Nanobody design against a DeoR-type helix-turn-helix protein

The target was an HTH deoR-type domain-containing protein from a Flavobacteriia bacterium, and the sequence used may represent just one of its domains.

Target sequence: MYFLDKLNVLTQRLDAKYDVFKSKGRYLNERQKEIKEYLIINQPLKISDIAKRFENININTIKKDLQYMKKEQIIISVGKGKGTIYLIEKEK

The site combined a helix end (Ile40, Ile41, Asn42), the loop following it (Gln43, Pro44), strand residues (Ile76, Ser77, Val78, Ile85, Leu87, Ile88) and a loop near the C-terminus (Glu89, Lys90). The binder was a 116-residue nanobody, numbered here sequentially rather than by an antibody scheme.

Starting nanobody: EVQLQASGGGLVQAGGSLRLSCAASRSISDFYLLGWYRQAPGKQRELVASINFYGNTNYPDSVKGRFAISRDNAENTVYLQMNSLKPEDTAVYYCNTIEDPYGEFWGQGTQVTVSS

Co-folded model of the target and the binder:
């Protein structure tokens, strides 16, 4: 029935998103790829360190980038508040 | 739980060298970050060296070229080689490890005093 068809389509879409997520970096725009590369080389970094490197970009945009990258398990954060540091998630 | 024991501090003349050691109570080979921090009187603790999971090292400009972090996974030990020491390097030095987002561990400090 139409209900079961919609569920099957949703399941296929979730599987596809999971596969792309596992590929790491496919969902990142060019700015986010630059932030990732900067973290790989220079971690641990605070948001202030990242904002200083990307000073032509609004800090709120950088905050959204970090939140997205954290949600997508590209990075982790450790600590709270202004002392929060960001690290690259381990591959695999 | 990881216990960290820092050692190797002491009194040294300006221009001299010291090697700090931080022995971990178990394997640190898969940790996200291994690092050294320092805190001088009246100042905030600052990072002076780190080595991440991929082996990339990071140093602030104040110590870049003079300090080198390394690790020996067989001995579960992190090192800080400090060369060309200056009086402004005088501080208590702490090792730190990050096992995962919830597993940050600190060693006891070791005093480094650099005389002119």
């Amino acid at each position: 029935m139409y209900f079961l068809d919609k569920l099957n389509v949703l399941t296929q879409r979730l599987d596809a998103k999971y596969d792309v997520f596992k590929s790491k970096g496919r969902y990142l725009n060019e700015r986010q790829k630059e932030i990732k590369e900067y973290l790989i080389i220079n971690q641990p970094l605070k948001i202030s360190d990242i904002a200083k490197r990307f000073e032509n970009i609004n800090i709120n945009t950088i905050k959204k980038d970090l939140q997205y990258m954290k949600k997508e398990q590209i990075i982790i954060s450790v600590g709270k508040g202004k002392g929060t540091i960001y690290l690259i998630e381990k591959e695999k | 739980e990881v216990q960290l024991q820092a050692s190797g501090g002491g009194l040294v003349q300006a221009g001299g060298s010291l090697r700090l050691s931080c022995a971990a109570s178990r394997s640190i080979s898969d940790f996200y970050l291994l690092g050294w921090y320092r805190q001088a009187p009246g100042k905030q603790r600052e990072l002076v060296a780190s080595i991440n999971f991929y082996g990339n090292t990071n140093y602030p400009d104040s110590v870049k070229g003079r300090f080198a972090i390394s690790r020996d996974n067989a001995e579960n030990t992190v090192y800080l080689q400090m060369n060309s020491l200056k009086p402004e390097d005088t501080a208590v030095y702490y090792c730190n490890t990050i096992e995962d987002p919830y597993g940050e561990f600190w060693g006891q400090g070791t005093q480094v005093t650099v005389s002119s």

In the starting model, the binder's CDR1 lay against the target's strands, Pro44 and the C-terminal loop. CDR2 reached both that loop and the helix end, while CDR3 rested on the strands. Each candidate was made from the best design so far, called the baseline, and compared with it. All structures and binding effects were estimated by computation, and none was tested by experiment.

1. P101A and G103A, both in CDR3, improved the modelled interface. The binder's Pro101 had packed against target Ile76, whereas Ala101 only brushed Ile76, Ser77 and Val78. Position 103 made no consistent target contact as either glycine or alanine, so the contacts did not explain the gain. Both mutations alter backbone flexibility and may have let the loop settle differently, but their effects could not be separated. This candidate became the baseline.

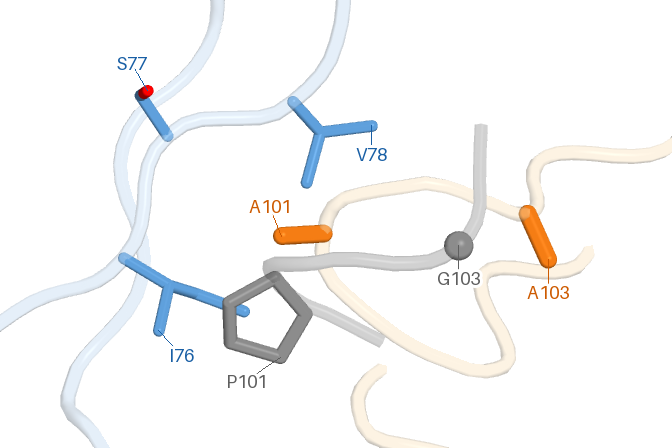
P101A and G103A near target Ile76, Ser77 and Val78, with old side chains in gray, new ones in orange and target residues in blue. Dashes in these pictures mark polar contacts in a single prediction; only those that persist from model to model count as bonds in the text.

2. S50N and Y54K in CDR2 were predicted to diminish binding sharply. The binder's Ser50 had sat at the fringe of target Gln43 and Pro44, and Tyr54 had hydrogen-bonded to the backbone of target Glu91. The candidate had no reliable docked arrangement from which to read new contacts. Asparagine may have crowded position 50, or lysine may have been unwelcome near the target's own lysines. The baseline was kept.

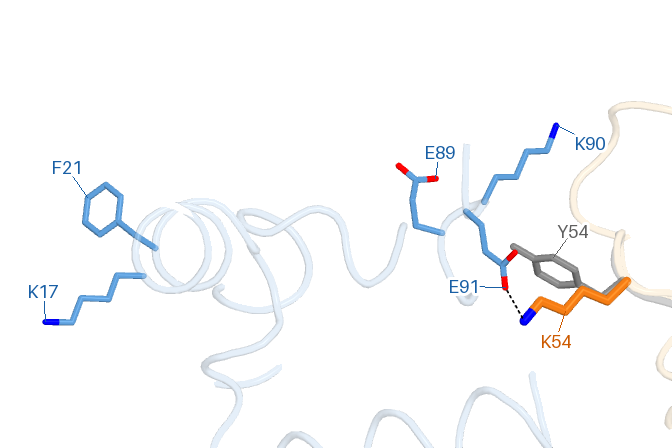
Y54K with target Lys17, Phe21, Glu89, Lys90 and Glu91.

3. With Y32D in CDR1 and N58V in CDR2, the modelled interface deteriorated severely, and the pair was discarded. The binder's Tyr32 had packed against target Ile76, Glu89 and Lys90 and hydrogen-bonded to Glu89. Its Asn58 had rested on target Asn42 and bonded to that residue's backbone. No dependable complex emerged for the candidate. Aspartate would replace a broad ring with a negative charge beside Glu89, and valine has no side-chain group for hydrogen bonding, so either could have been responsible.

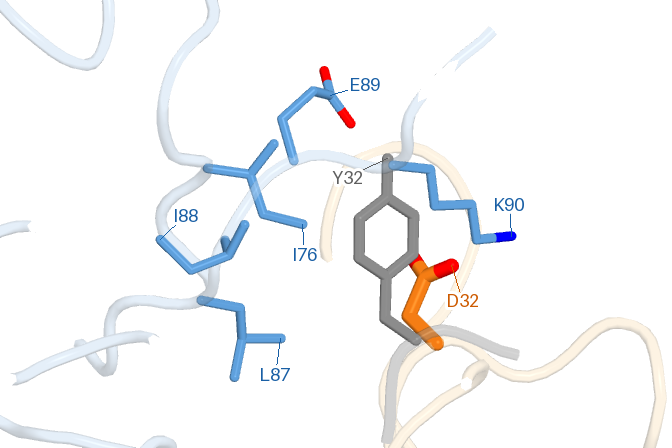
Y32D laid onto the baseline pose, beside target Ile76, Leu87, Ile88, Glu89 and Lys90.

4. L33N in CDR1 and I98V in CDR3 lowered predicted binding. The binder's Leu33 had packed against target Pro44 and Leu87, but Asn33 kept only Leu87. Ile98 had covered target Val78, Ile85 and Leu87, and the shorter Val98 no longer reached Ile85. The binder's Ser50 moved into contact with Pro44, apparently without making up the difference. Together the mutations probably buried less nonpolar surface against this hydrophobic patch. Neither was carried forward.

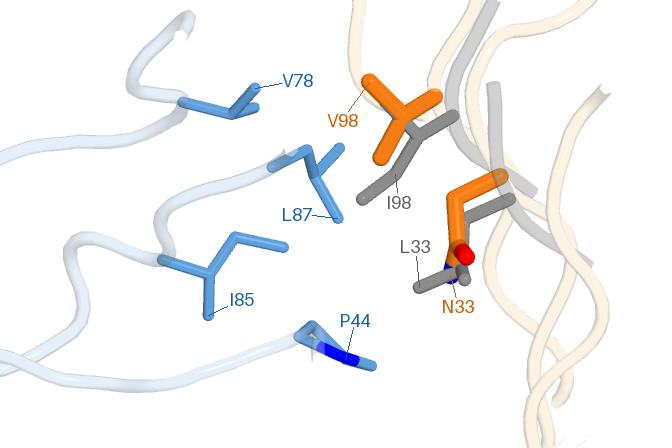
I98V and L33N with target Pro44, Val78, Ile85 and Leu87.

5. The neighboring CDR1 mutations Y32R and L33F caused a large drop in predicted binding, leaving the baseline unchanged. The nanobody could not be placed with confidence. Arginine might in principle pair with target Glu89, but it would also lie near Lys90 and lack the ring that Tyr32 had set against Ile76. Phenylalanine preserved the hydrophobic character of the binder's Leu33, yet may have been too bulky for the space by target Pro44 and Leu87.

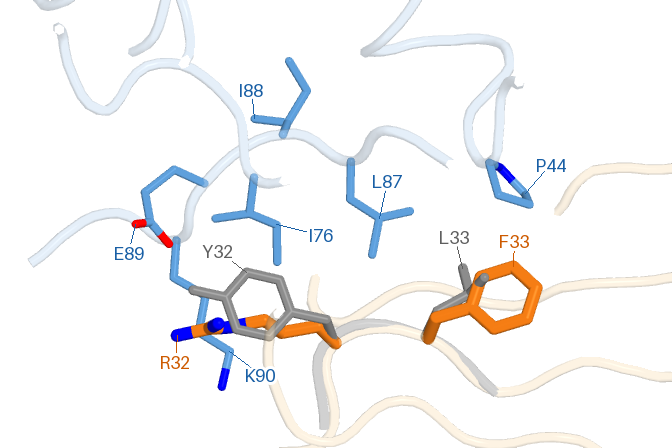
Y32R and L33F laid onto the baseline pose, with target Pro44, Ile76, Leu87, Glu89 and Lys90.

6. D100I, alone in CDR3, made the modelled interface deteriorate greatly and was rejected. The binder's Asp100 had only grazed target Ile76 and Val78, yet the isoleucine variant found no convincing position on the target. Such faint contacts did not account for so large a loss. The aspartate may have supported the shape of CDR3, or its charge may have complemented this lysine-rich target.

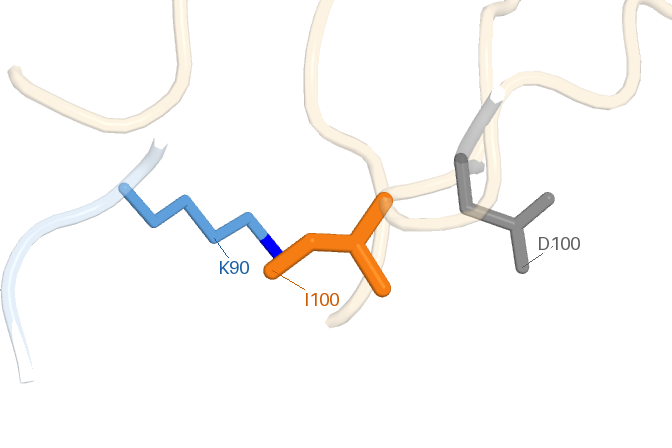
D100I laid onto the baseline pose, with target Lys90.

7. Combining Y32K in CDR1 with D100T in CDR3 was predicted to diminish binding strongly. The resulting complex was too uncertain to interpret. Lysine could not be expected to reproduce the flat packing of the binder's Tyr32 against target Ile76, Glu89 and Lys90. Threonine, though polar, removed the charge at binder position 100 and added branching near the backbone, as isoleucine had done. The blame could not be divided between them, and the baseline stood.

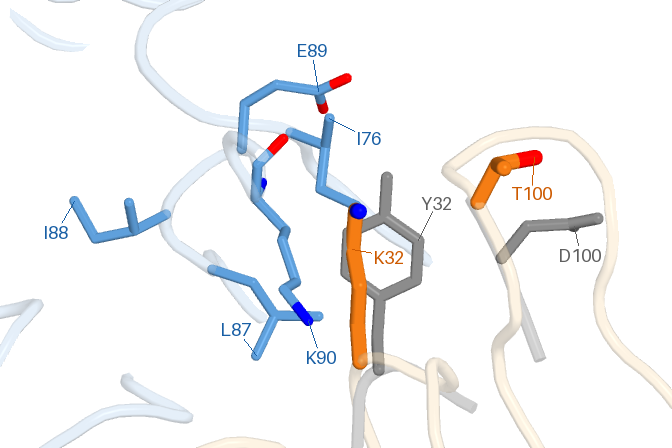
Y32K and D100T with target Ile76, Leu87, Ile88, Glu89 and Lys90.

8. For Y32D with L33Q, the modelled interface was much poorer, and both mutations were dropped. The binder's Tyr32 and Leu33 had together spanned target Pro44, Ile76, Leu87, Glu89 and Lys90. The candidate yielded no trustworthy binding mode. A likely reason was that a charged and a polar side chain now faced a largely nonpolar surface, where shedding their water would bring little in return.

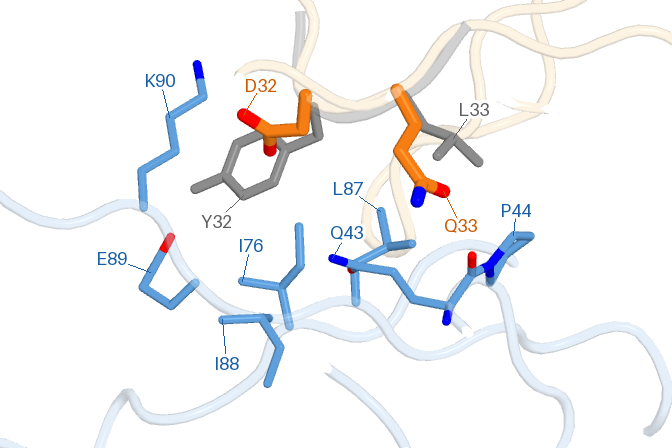
Y32D and L33Q laid onto the baseline pose, with target Pro44, Ile76, Leu87, Glu89 and Lys90 among the residues drawn.

9. Y54L and T57I in CDR2 were predicted to boost binding. The hydrogen bond from the binder's Tyr54 to the target Glu91 backbone disappeared, and Leu54 lay lightly against target Ile40 and Gln43. Position 57 had no persistent target contact before or after. Elsewhere, the binder's Tyr32 gained a bond to the backbone of target Lys90, Phe53 gained packing on target Ile88, and Asn58 switched its backbone partner from target Asn42 to Gln43. The benefit may have come from this resettling of the interface, though neither mutation could be credited alone. Both entered the baseline.

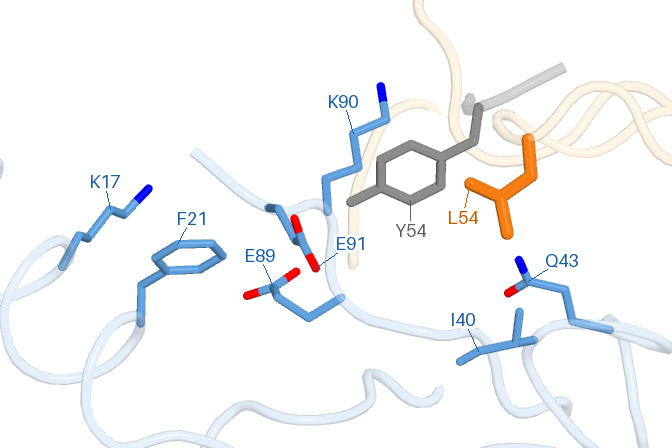
Y54L with target Ile40, Gln43, Glu89, Lys90 and Glu91 among the residues drawn.

10. After N52R and N56L in CDR2, predicted binding fell steeply, so the baseline was retained. The binder's Asn52 had packed on target Gln43, and Asn56 had hydrogen-bonded to the backbone of target Ile40. No well-defined complex remained. Exposed carbonyls at the end of a helix suit a side-chain donor such as asparagine, which leucine cannot imitate. Arginine may also have been too long for the position beside Gln43.

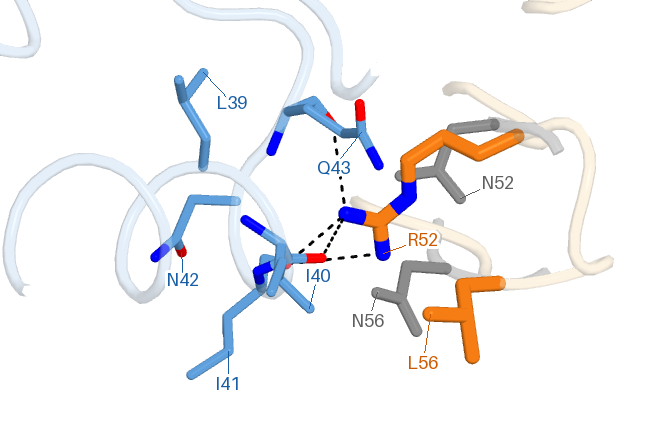
N52R and N56L with target Leu39, Ile40, Ile41, Asn42 and Gln43.

11. Y32F in CDR1 diminished predicted binding. The binder's Phe32 packed against the same target residues as the tyrosine had: Ile76, Leu87, Glu89 and Lys90. However, the hydrogen bonds to Glu89 and to the Lys90 backbone were gone. Since this mutation removed only a hydroxyl, it suggested that the ring sufficed to hold the pose while the hydroxyl added useful polar contacts. Tyr32 stayed in the baseline.

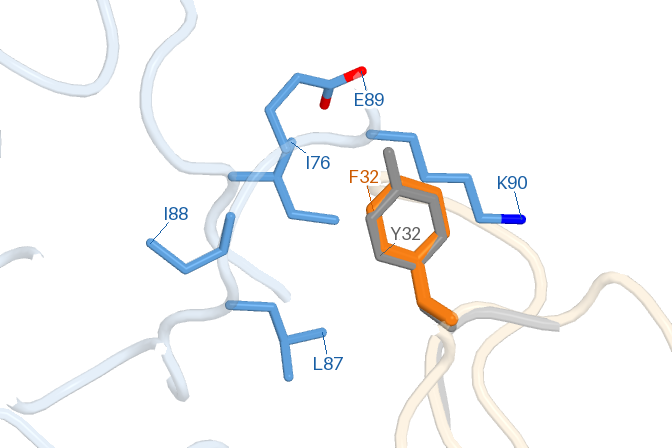
Y32F with target Ile76, Leu87, Ile88, Glu89 and Lys90.

12. With I98F in CDR3, the modelled interface deteriorated drastically, and the mutation was set aside. The binder's Ile98 had fitted against target Val78, Ile85 and Leu87, whereas the phenylalanine variant did not dock reliably. Hydrophobicity alone was evidently insufficient, and a large, rigid ring probably did not fit there. Together with the shorter valine in candidate 4, this pointed toward a side chain of isoleucine's size.

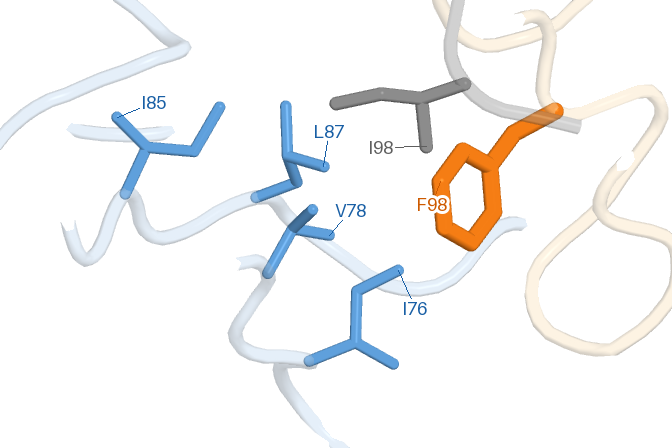
I98F with target Ile76, Val78, Ile85 and Leu87.

13. D100I, this time on the baseline carrying Leu54 and Ile57, was predicted to diminish binding heavily. As before, the binder's Asp100 had made only glancing contact with target Ile76 and Val78, and its replacement left the docking uncertain. The repeat showed that the sensitivity persisted after the CDR2 changes, although the contacts still did not explain it. Aspartate was kept.

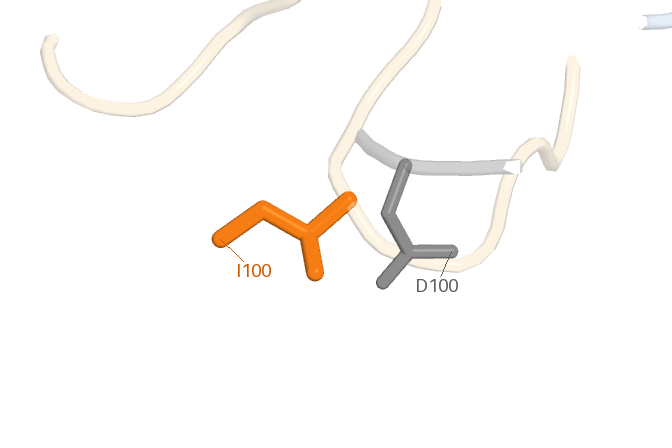
D100I in close-up, with no target residue near enough to be drawn.

14. Y32D in CDR1 together with F53W in CDR2 left the modelled interface far weaker. The binder's Tyr32 and Phe53 had both packed on target Lys90, with Phe53 also covering target Ile88. The candidate produced no credible complex. Aspartate would forfeit the tyrosine's ring and hydroxyl, and tryptophan might have crowded Ile88. Because every other Y32D candidate had also fared badly, little could be concluded about tryptophan itself. The baseline did not change.

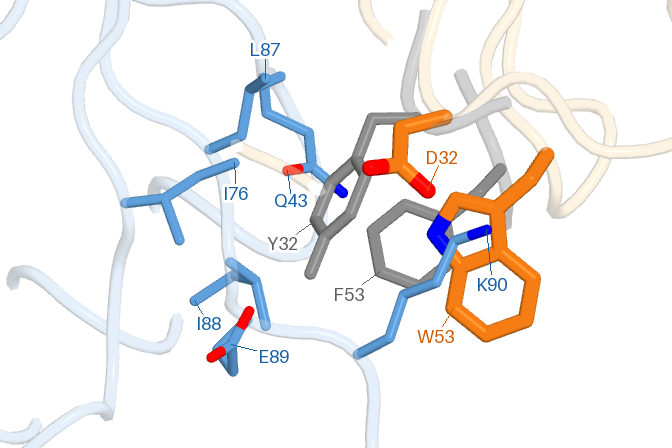
Y32D and F53W laid onto the baseline pose, with target Ile76, Leu87, Ile88, Glu89 and Lys90 among the residues drawn.

15. N52T in CDR2 improved the modelled interface. The binder's Asn52 had simply packed on target Gln43, whereas Thr52 both packed on it and hydrogen-bonded to it. The binder's Asn56 gained a bond to Gln43 as well. Some packing was lost, between the binder's framework Leu47 and target Pro44 and between its Ile98 and target Leu87. The compact threonine appeared to organize a polar network around Gln43 that outweighed those losses. This candidate became the baseline.

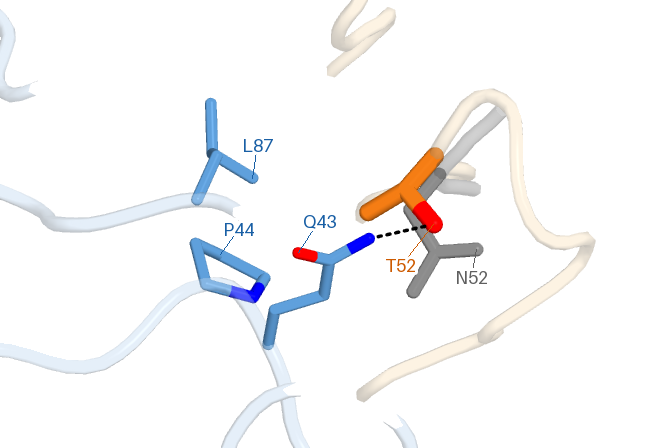
N52T with target Gln43, Pro44 and Leu87.

16. T52I, at the same position, brought a large loss of predicted binding. The binder's Ile52 still packed on target Gln43 but could not hydrogen-bond to it. Asn56 of the binder lost its bonds to Gln43 and to the target Ile41 backbone, and Leu54 lost the packing it had by then made on target Ile40. The binder's Leu47 regained target Pro44. Isoleucine shares threonine's branching, so the missing hydroxyl and added bulk were the likely causes. Thr52 was retained.

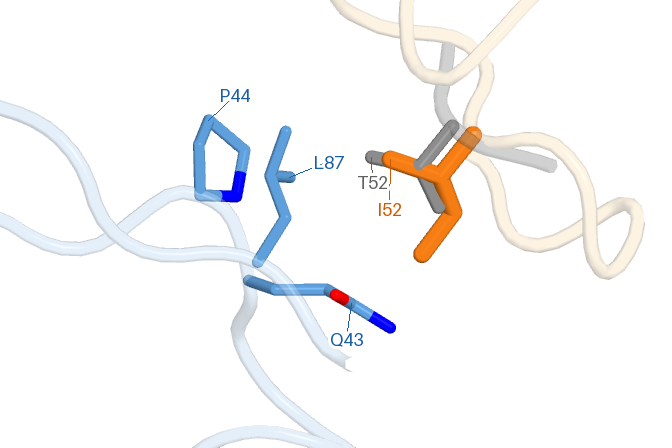
T52I with target Gln43, Pro44 and Leu87.

17. N56D in CDR2 was predicted to diminish binding substantially. The binder's Asn56 had hydrogen-bonded to target Gln43 and to the backbones of Ile40 and Ile41, while Asp56 only skimmed Ile40. The binder's Thr52 also lost its bond to Gln43, and Leu54 left Ile40. Renewed packing of binder Leu47 on target Pro44 and of Ile98 on Leu87 did not compensate. Aspartate has nearly the shape of asparagine but lacks its donor group, and its negative charge was probably repelled by the carbonyls at the helix end. The baseline kept Asn56.

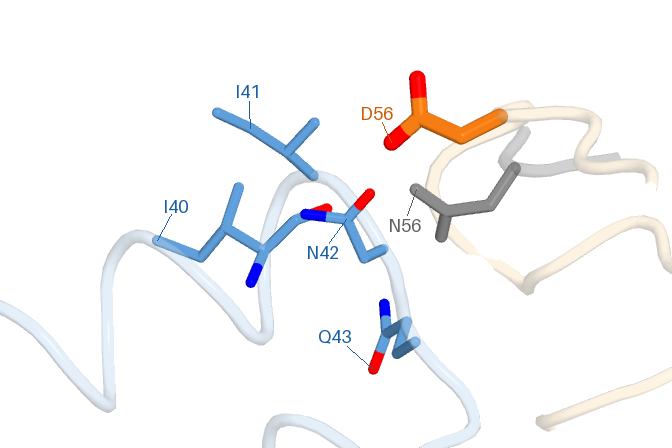
N56D with target Ile40, Ile41, Asn42 and Gln43.

The best design overall was candidate 15, carrying N52T, Y54L, T57I, P101A and G103A. Its predicted binding was far better than that of the starting nanobody, and its interface was modelled with moderate confidence.

Final nanobody: EVQLQASGGGLVQAGGSLRLSCAASRSISDFYLLGWYRQAPGKQRELVASITFLGNINYPDSVKGRFAISRDNAENTVYLQMNSLKPEDTAVYYCNTIEDAYAEFWGQGTQVTVSS

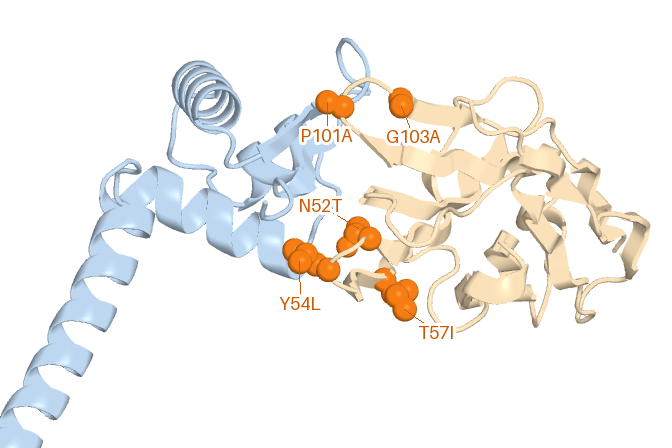
The whole final complex, with the target in pale blue, the binder in pale orange and the side chains that differ from the start as orange spheres.

For this target, the predictions favored small polar side chains around the helix end and Gln43. These were threonine at binder position 52, bonding to Gln43, and asparagine at 56, bonding to Gln43 and the Ile40 and Ile41 backbones, with the binder's Asn58 reaching the Gln43 backbone. At binder position 32 they favored tyrosine, whose ring lay on target Ile76, Leu87, Glu89 and Lys90 while its hydroxyl supplied hydrogen bonds. Between these anchors, the preferred design used nonpolar packing: binder Leu33 on target Pro44, Phe53 on Ile88 and Lys90, Leu54 on Ile40 and Ile88, and Ile98 on Val78 and Ile85. Binder Ile57, Ala101 and Ala103 arrived in favorable pairs, with their individual value unresolved.

The predictions argued against isoleucine at binder position 52, aspartate at 56, phenylalanine at 98 and removing the hydroxyl at 32. Charged residues at 32 and polar or aromatic ones at 33 were also disfavored, though they were seen only alongside other mutations. Finally, the models favored keeping the binder's Asp100, despite how little of the target it touched.